Improving a nanobody against a Sphingomonas phage head closure protein

The target is a phage head closure protein from Sphingomonas, possibly a single domain of it. Its sequence is: MKRGKGLSSRLNNEIEIVRKVETDTGTGGSTESWQVLAKVPAEVICLSGREVLTEKVLQGIRVYRITIRHRTDVSEECQVRYGDEDLNIRAALDPKGQREETVILADTDGALPTR

The binder is a nanobody (VHH), numbered sequentially along its chain rather than by an antibody scheme. It starts as: QVQLQESGGGLVQAGGSLRLSCAASGNTSNIGETGWYRQAPGKERELVASIGKYGTTNYADSVKGRFTISRDNAKNTVYLQMNSLKPEDTAVYYCAAREFKIDLERLEYVEIGLYWGQGTQVTVSS

Predicted starting complex, target first:
Amino acid sequence: MKRGKGLSSRLNNEIEIVRKVETDTGTGGSTESWQVLAKVPAEVICLSGREVLTEKVLQGIRVYRITIRHRTDVSEECQVRYGDEDLNIRAALDPKGQREETVILADTDGALPTR
Amino acid sequence: QVQLQESGGGLVQAGGSLRLSCAASGNTSNIGETGWYRQAPGKERELVASIGKYGTTNYADSVKGRFTISRDNAKNTVYLQMNSLKPEDTAVYYCAAREFKIDLERLEYVEIGLYWGQGTQVTVSS
């Protein structure tokens, strides 16, 4: 049986993973900024453009499935930068449990500007 | 189950304004998108505006710049502010809510419900 491409050959794009940090201003408030956790190779698949699911596609919201090498510091509190797009993470998991890859579901709904 | 109640329709002169409300009740935690649709006599129902669970909005070209969709999460209510109304905006306006969940095997959204209100008439006289 012929397997698909190995992980390294599928990682043809690049993303940044960012997390929000709050800094106390000392004046009774806080500021928010974004810390870059990593800039990594990724497989990026746009699910919104699949031919089968027009009724199941959120209106005006792009949805992506993103595959990277395994990491444990990626959660729903992070955002992804992909080109000019900022994306919220909705799920991040290791589907095989083998600590080889992390697969992320992300979309543009309500994503904050990170730059 | 989700129930939707529209209000705010009525008769208005061209150039006027109306604000529609869509109050949701029931289990709204999985609503991924709420939108306004309209249907004029003899025409198909069309999307007017929608708002995602996290605030991203979308508008039909025919209403951009005139209509604004917004949401008050504390009241579970979505609003459509309609300004600069034209006679061609005359229709029954329907609120719809789309329920989604994440399929963890395919890692994608799956629509699991679609709920409609009963509609509210908007009539714009010239």
């Amino acid at each position: 049986m012929k397997r698909g491409k190995g992980l390294s050959s599928r990682l043809n794009n690049e993303i940044e993973i960012v997390r929000k940090v709050e800094t106390d201003t000392g004046t009774g408030g806080s500021t928010e900024s974004w810390q870059v956790l990593a800039k990594v190779p990724a497989e990026v698949i746009c699910l919104s453009g699949r031919e089968v699911l027009t009724e199941k596609v959120l209106q005006g919201i792009r949805v992506y499935r993103i595959t990277i090498r395994h990491r444990t510091d990626v959660s729903e509190e992070c955002q992804v930068r992909y080109g000019d797009e900022d994306l919220n993470i909705r799920a991040a998991l290791d589907p095989k449990g083998q600590r080889e890859e992390t697969v992320i579901l992300a979309d543009t709904d309500g994503a904050l500007p990170t730059r | 189950q989700v129930q939707l109640q529209e209000s705010g329709g009525g008769l208005v002169q061209a150039g006027g304004s109306l604000r529609l409300s869509c109050a949701a009740s029931g289990n709204t935690s999985n609503i991924g998108e709420t939108g306004w649709y309209r249907q004029a006599p003899g025409k198909e129902r069309e999307l007017v505006a929608s708002i995602g669970k996290y605030g991203t909005t979308n508008y039909a070209d025919s209403v951009k710049g005139r209509f604004t969709i917004s949401r008050d999460n504390a009241k579970n209510t979505v609003y459509l502010q309609m300004n600069s109304l034209k006679p061609e905006d005359t229709a029954v306006y329907y609120c719809a809510a789309r329920e989604f969940k994440i399929d963890l095997e395919r890692l994608e959204y799956v629509e699991i419900g679609l709920y409609w209100g009963q509609g509210t008439q908007v009539t714009v006289s010239s």

The target site combines strands, bearing Val63, Arg65, Arg90, Leu93, Val103, Leu105 and Asp107, with loops that include Lys56 to Ile61, Pro95 and Thr108 to Gly110. Initially, the binder's CDR1 meets the Leu58 loop, CDR2 surrounds target Asp109, and CDR3 lies across the strands. All structures and binding effects described here are computed, not measured.

Variant 1. Binding with p.Lys53His, in CDR2, is predicted to worsen greatly. Lys53 hydrogen-bonds to target Asp109 through its backbone, and the variant cannot be placed reliably on the target. Histidine has the same backbone, so that contact does not explain the loss, though lysine's positive charge may suit the acidic neighbourhood.

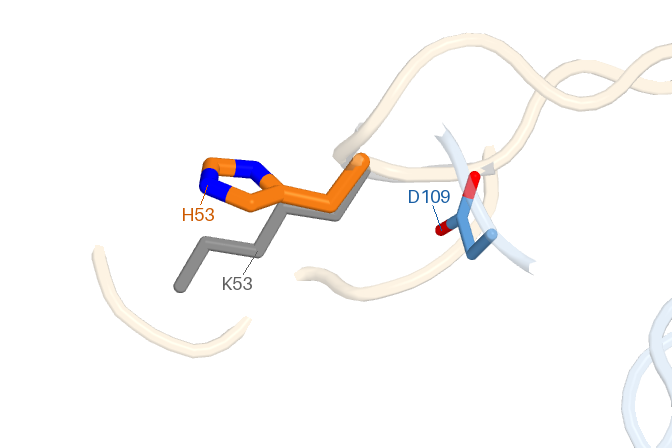
The p.Lys53His variant is laid onto the earlier pose beside target Asp109, with the old side chain gray, the new one orange and the target blue. These views use one predicted model apiece and draw its polar contacts as dashes; the text follows the consensus of the predictions, so the two can differ.

Variant 2. The complex with p.Ile102Tyr, in CDR3, is predicted to be much weaker than with the working design. Ile102 rests against target Leu105, a pairing of two aliphatic side chains. With tyrosine, no dependable binding geometry emerges, perhaps because the longer, rigid ring and its hydroxyl do not fit this spot.

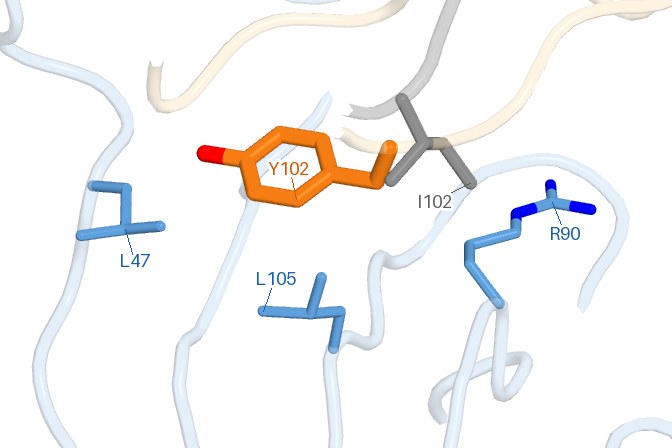
Position 102 is shown for p.Ile102Tyr, with target Leu47, Arg90 and Leu105.

Variant 3. For p.Ser50Gly, in CDR2, the prediction is a regression. Ser50 only grazes target Gln59, and glycine makes no consistent contact. The binder shifts, gaining contacts with target Ile61, Arg90 and Pro95, while its Glu33 loses hold of target Gln59 and its Arg98 loses a hydrogen bond to the backbone of target Glu55. The small serine may help seat the binder against this loop.

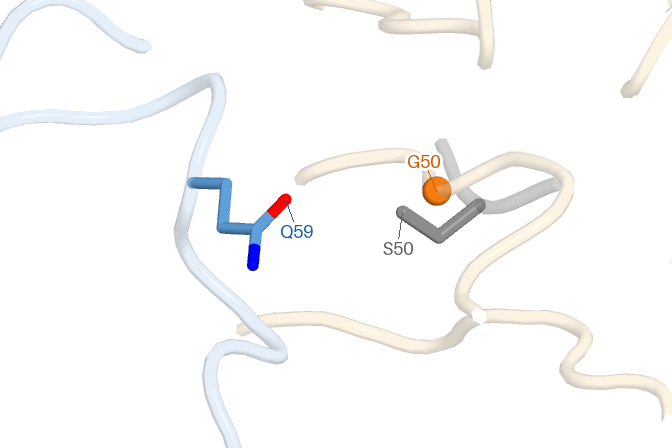
The p.Ser50Gly substitution is shown next to target Gln59.

Variant 4. With p.Tyr54Asn in CDR2 and p.Tyr109Arg in CDR3, modelled binding falls sharply. Binder Tyr54 lies against target Arg90 and Asp109, while binder Tyr109 covers target Leu58 and Val63 and hydrogen-bonds to Asp107. The variant has no trustworthy pose. Two aromatic surfaces go at once, and a charge arrives at a largely nonpolar patch, so neither substitution can be singled out.

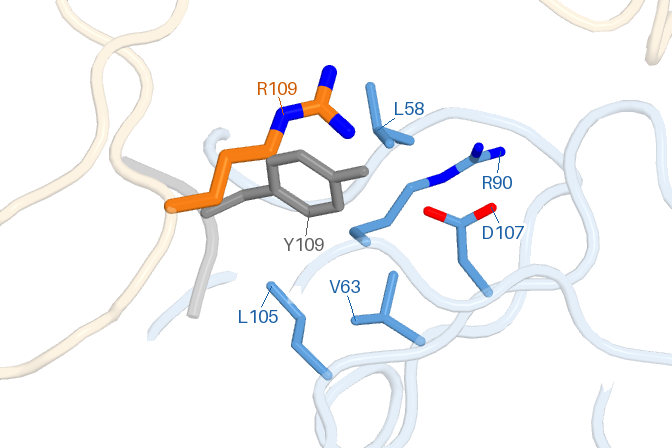
Laid onto the earlier pose, p.Tyr109Arg appears with target Leu58, Val63, Arg90, Leu105 and Asp107.

Variant 5. The p.Gly52Arg variant, altered in CDR2, is expected to bind about as tightly as the working design. Arginine turns glycine's faint contact with target Ile61 and Asp109 into real packing. However, binder Glu33 loses its hydrogen bond to target Gln59, framework Leu47 leaves that residue, and Lys53 loses its bond to target Asp109. Gains and losses seem to cancel, and the starting sequence remains the working design.

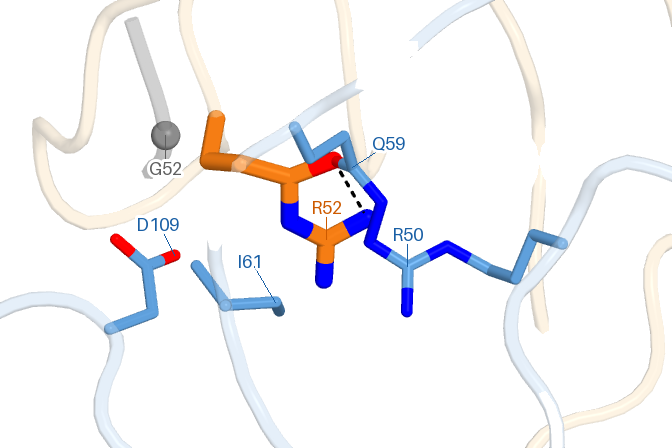
The p.Gly52Arg substitution is shown among target Arg50, Gln59, Ile61 and Asp109.

Variant 6. The CDR2 pair p.Tyr54Lys and p.Asn58Ile gives a large predicted regression. Previously, Tyr54 met target Arg90 and Asp109, and Asn58 sat against target Gly60; now the binder's placement is uncertain. Lysine might be repelled by the target arginine, and branched isoleucine might crowd the loop, but their effects cannot be separated.

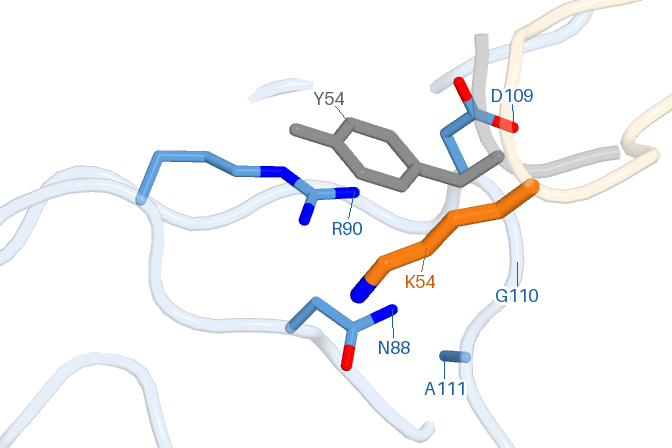
Laid onto the earlier pose, p.Tyr54Lys appears near target Asn88, Arg90 and Asp109.

Variant 7. Binding with p.Glu33Phe in CDR1 and p.Leu107Pro in CDR3 is predicted to improve. Phe33 gives up glutamate's hydrogen bond to the backbone of target Gln59 and nestles among target Val57, Leu58 and Ile61, natural partners for a nonpolar ring. Leu107 lay on target Leu93 and Val103 to Leu105. Pro107 keeps Val103, adds Pro95 and Arg65, and hydrogen-bonds to that arginine through its backbone. Some CDR2 hydrogen bonds are lost, yet the pair is favored overall, and both substitutions enter the working design.

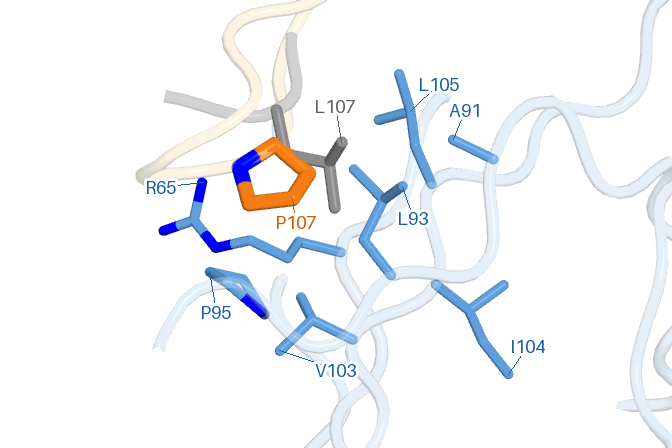
The p.Leu107Pro substitution is shown with target Arg65, Leu93, Pro95, Val103 and Leu105.

Variant 8. The complex with p.Gly32Leu, in CDR1, is predicted to be tighter than with the working design. Glycine has no lasting contact, and leucine merely brushes target Lys56. The benefit may be indirect, through the shape of CDR1: neighbouring Phe33 trades target Val57 for Gln59, and binder Lys53 regains its backbone bond to target Asp109. Leu32 is carried forward.

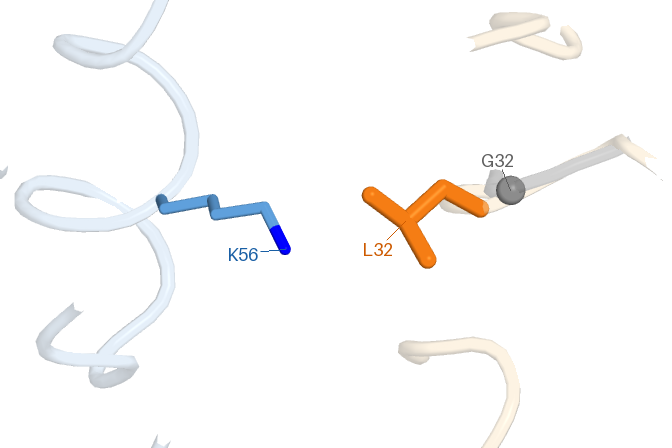
The p.Gly32Leu substitution is shown beside target Lys56.

Variant 9. For p.Pro107Leu, which restores the original CDR3 residue, the computed result is a regression. Leucine contacts target Arg65, Leu93, Val103 and Leu105 but misses Pro95, and the backbone bond to target Arg65 passes to binder Arg106. This single reversal shows that proline contributes in its own right, possibly by holding the loop in a suitable bend.

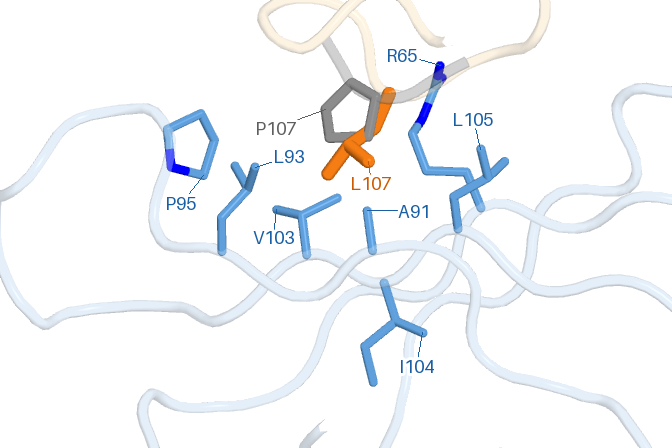
The p.Pro107Leu substitution is shown with target Arg65, Leu93, Pro95, Val103 and Leu105.

Variant 10. With p.Tyr54His and p.Tyr109Phe, predicted binding worsens greatly. His54 retains tyrosine's contacts and adds a hydrogen bond to target Arg90. Phe109 still covers target Val63 and Leu105 and exchanges Lys56 for Arg90, but without a hydroxyl it cannot bond to target Asp107. Binder Lys53 also loses its bond to target Asp109. The missing hydroxyl is a plausible cause, although the histidine may share responsibility.

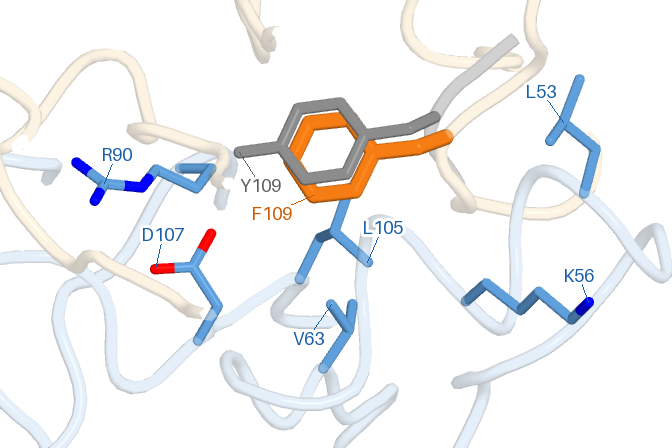
The p.Tyr109Phe substitution is shown with target Lys56, Val63, Arg90, Leu105 and Asp107.

Variant 11. The variant carrying p.Ser50Asn and p.Arg106Ser is expected to bind less tightly than the working design. Ser50 by now hydrogen-bonds to target Gln59, which asparagine only skims. In CDR3, Ser106 removes a close approach of like charges between binder Arg106 and target Arg65, but also their packing. Binder Pro107 gains target Leu105 while losing Pro95 and its bond to Arg65. Any electrostatic relief appears outweighed by losses at one or both positions.

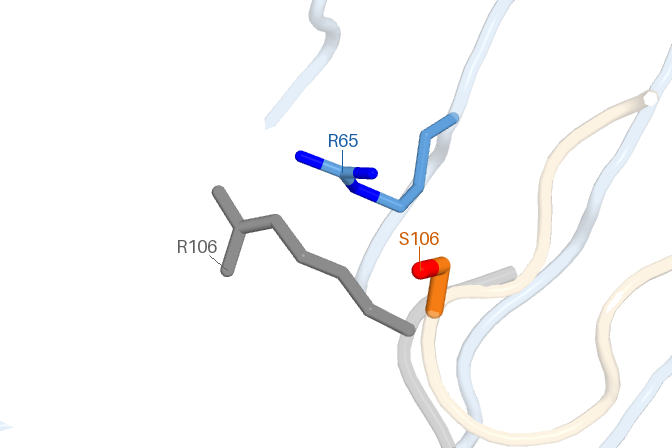
The p.Arg106Ser substitution is shown beside target Arg65.

Variant 12. For p.Tyr109His, the model gives a large regression. Tyr109 lies against target Lys56, Val63 and Leu105 while bonding to Asp107. Histidine keeps no stable contact, and the binder adopts a different pose. Here the position is tested alone, and the result suggests that a shorter, more polar ring cannot both cover the nonpolar patch and reach the aspartate.

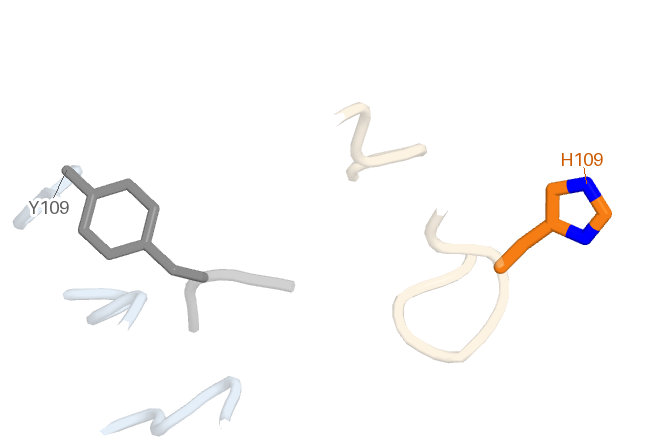
For p.Tyr109His, the old binder is laid onto the new pose, with no target residue near enough to draw.

Variant 13. Binding with p.Leu32Met and p.Arg98Gln is predicted to drop steeply. Position 32 exchanges a light touch on target Lys56 for equally light ones on Asp107 and Asp109. In CDR3, Arg98 forms a salt bridge with target Glu55, whereas neutral glutamine rests on target Val57 instead. Losing the charge pair is a likely explanation, but methionine's part is unresolved.

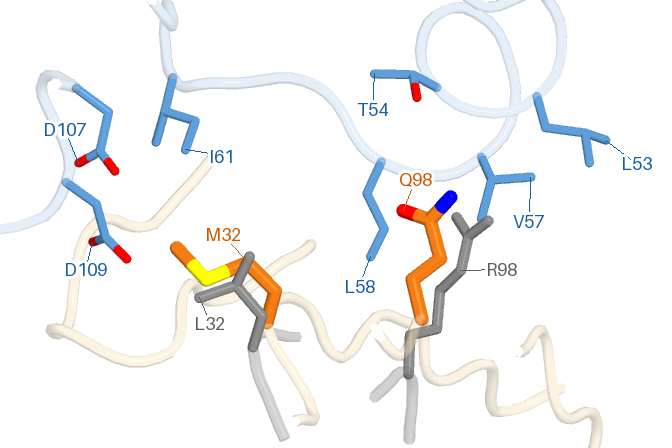
The p.Arg98Gln and p.Leu32Met substitutions are shown with target Val57, Leu58, Ile61, Asp107 and Asp109.

Variant 14. The complex with p.Arg106Leu and p.Pro107Leu is computed to be weaker than with the working design. Leu106 bonds to target Arg65 through its backbone, without arginine's repulsion or packing. Leu107 covers target Leu93, Val103 and Leu105 but gives up proline's contacts with Arg65 and Pro95. As p.Pro107Leu alone is also unfavorable, we can conclude only that removing the neighbouring charge does not rescue it.

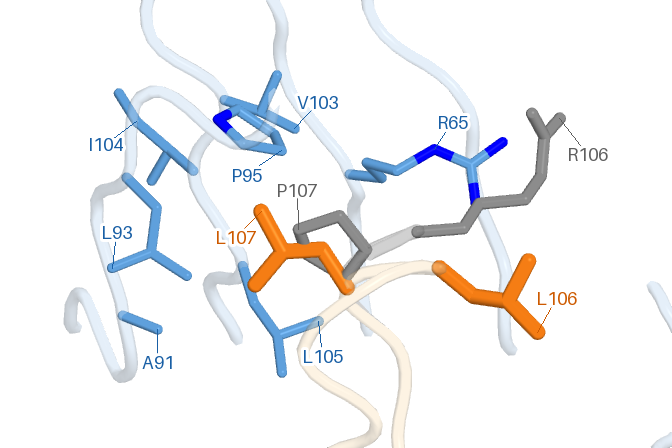
The p.Pro107Leu and p.Arg106Leu substitutions are shown with target Arg65, Leu93, Pro95, Val103 and Leu105.

Variant 15. For p.Gly52Ala, the prediction is an improvement. Glycine lightly touches target Asp109, and alanine does likewise while just reaching target Ile61. So small a change in contacts hardly explains the gain. A methyl group may steady CDR2 or fill a small gap without the disturbance that arginine causes in the starting design. Ala52 is kept.

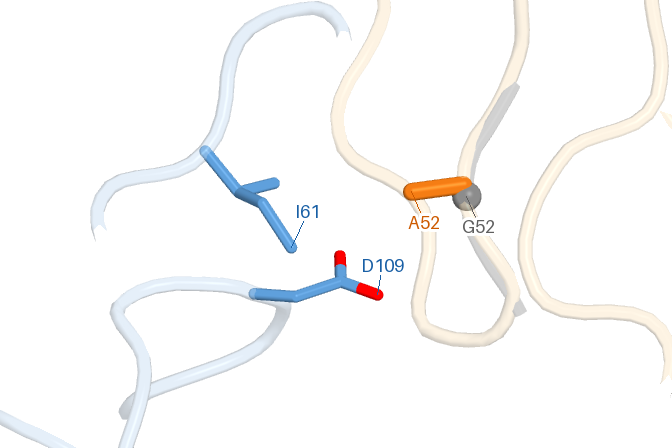
The p.Gly52Ala substitution is shown with target Ile61 and Asp109.

The best design combines p.Gly32Leu, p.Glu33Phe, p.Gly52Ala and p.Leu107Pro. It has a confidently modelled interface and is predicted to bind far better than the start. Its sequence is: QVQLQESGGGLVQAGGSLRLSCAASGNTSNILFTGWYRQAPGKERELVASIAKYGTTNYADSVKGRFTISRDNAKNTVYLQMNSLKPEDTAVYYCAAREFKIDLERPEYVEIGLYWGQGTQVTVSS

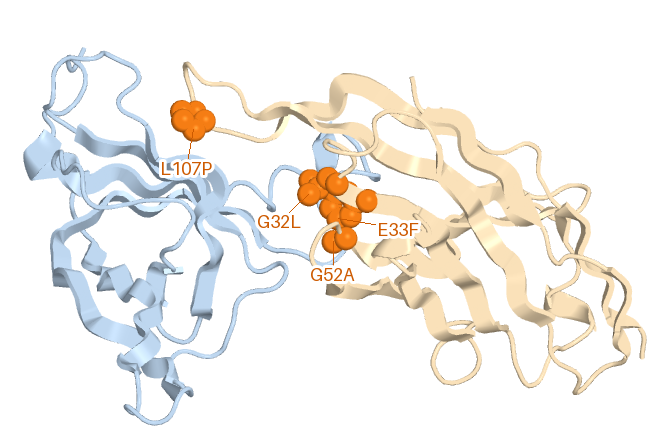
The whole final complex shows the target in pale blue and the binder in pale orange, with side chains that differ from the start as orange spheres.

Over the target's strands, the predictions favor binder Tyr109, whose ring covers target Val63 and Leu105 while its hydroxyl reaches Asp107. They favor Ile102 over tyrosine, and proline over leucine at 107, against target Arg65, Pro95 and Val103. Binder Arg106 looks awkward beside target Arg65, which also forms a salt bridge with binder Glu108, but neither variant replacing it helps.

Around target Asp109, the predictions favor preserving the backbone hydrogen bonds from binder positions 53 to 56, with lysine at 53 and a small alanine at 52. Along the target's Lys56 to Ile61 loop, they favor leucine over glycine at binder position 32, serine at 50, nonpolar Phe33 and the long, hydrogen-bonding Arg98. The support for Phe33, Arg98, Asn58 and Tyr54 comes only from paired substitutions. The clearest things to avoid are histidine at 53 or 109, tyrosine at 102, and stripping the side chain from position 50.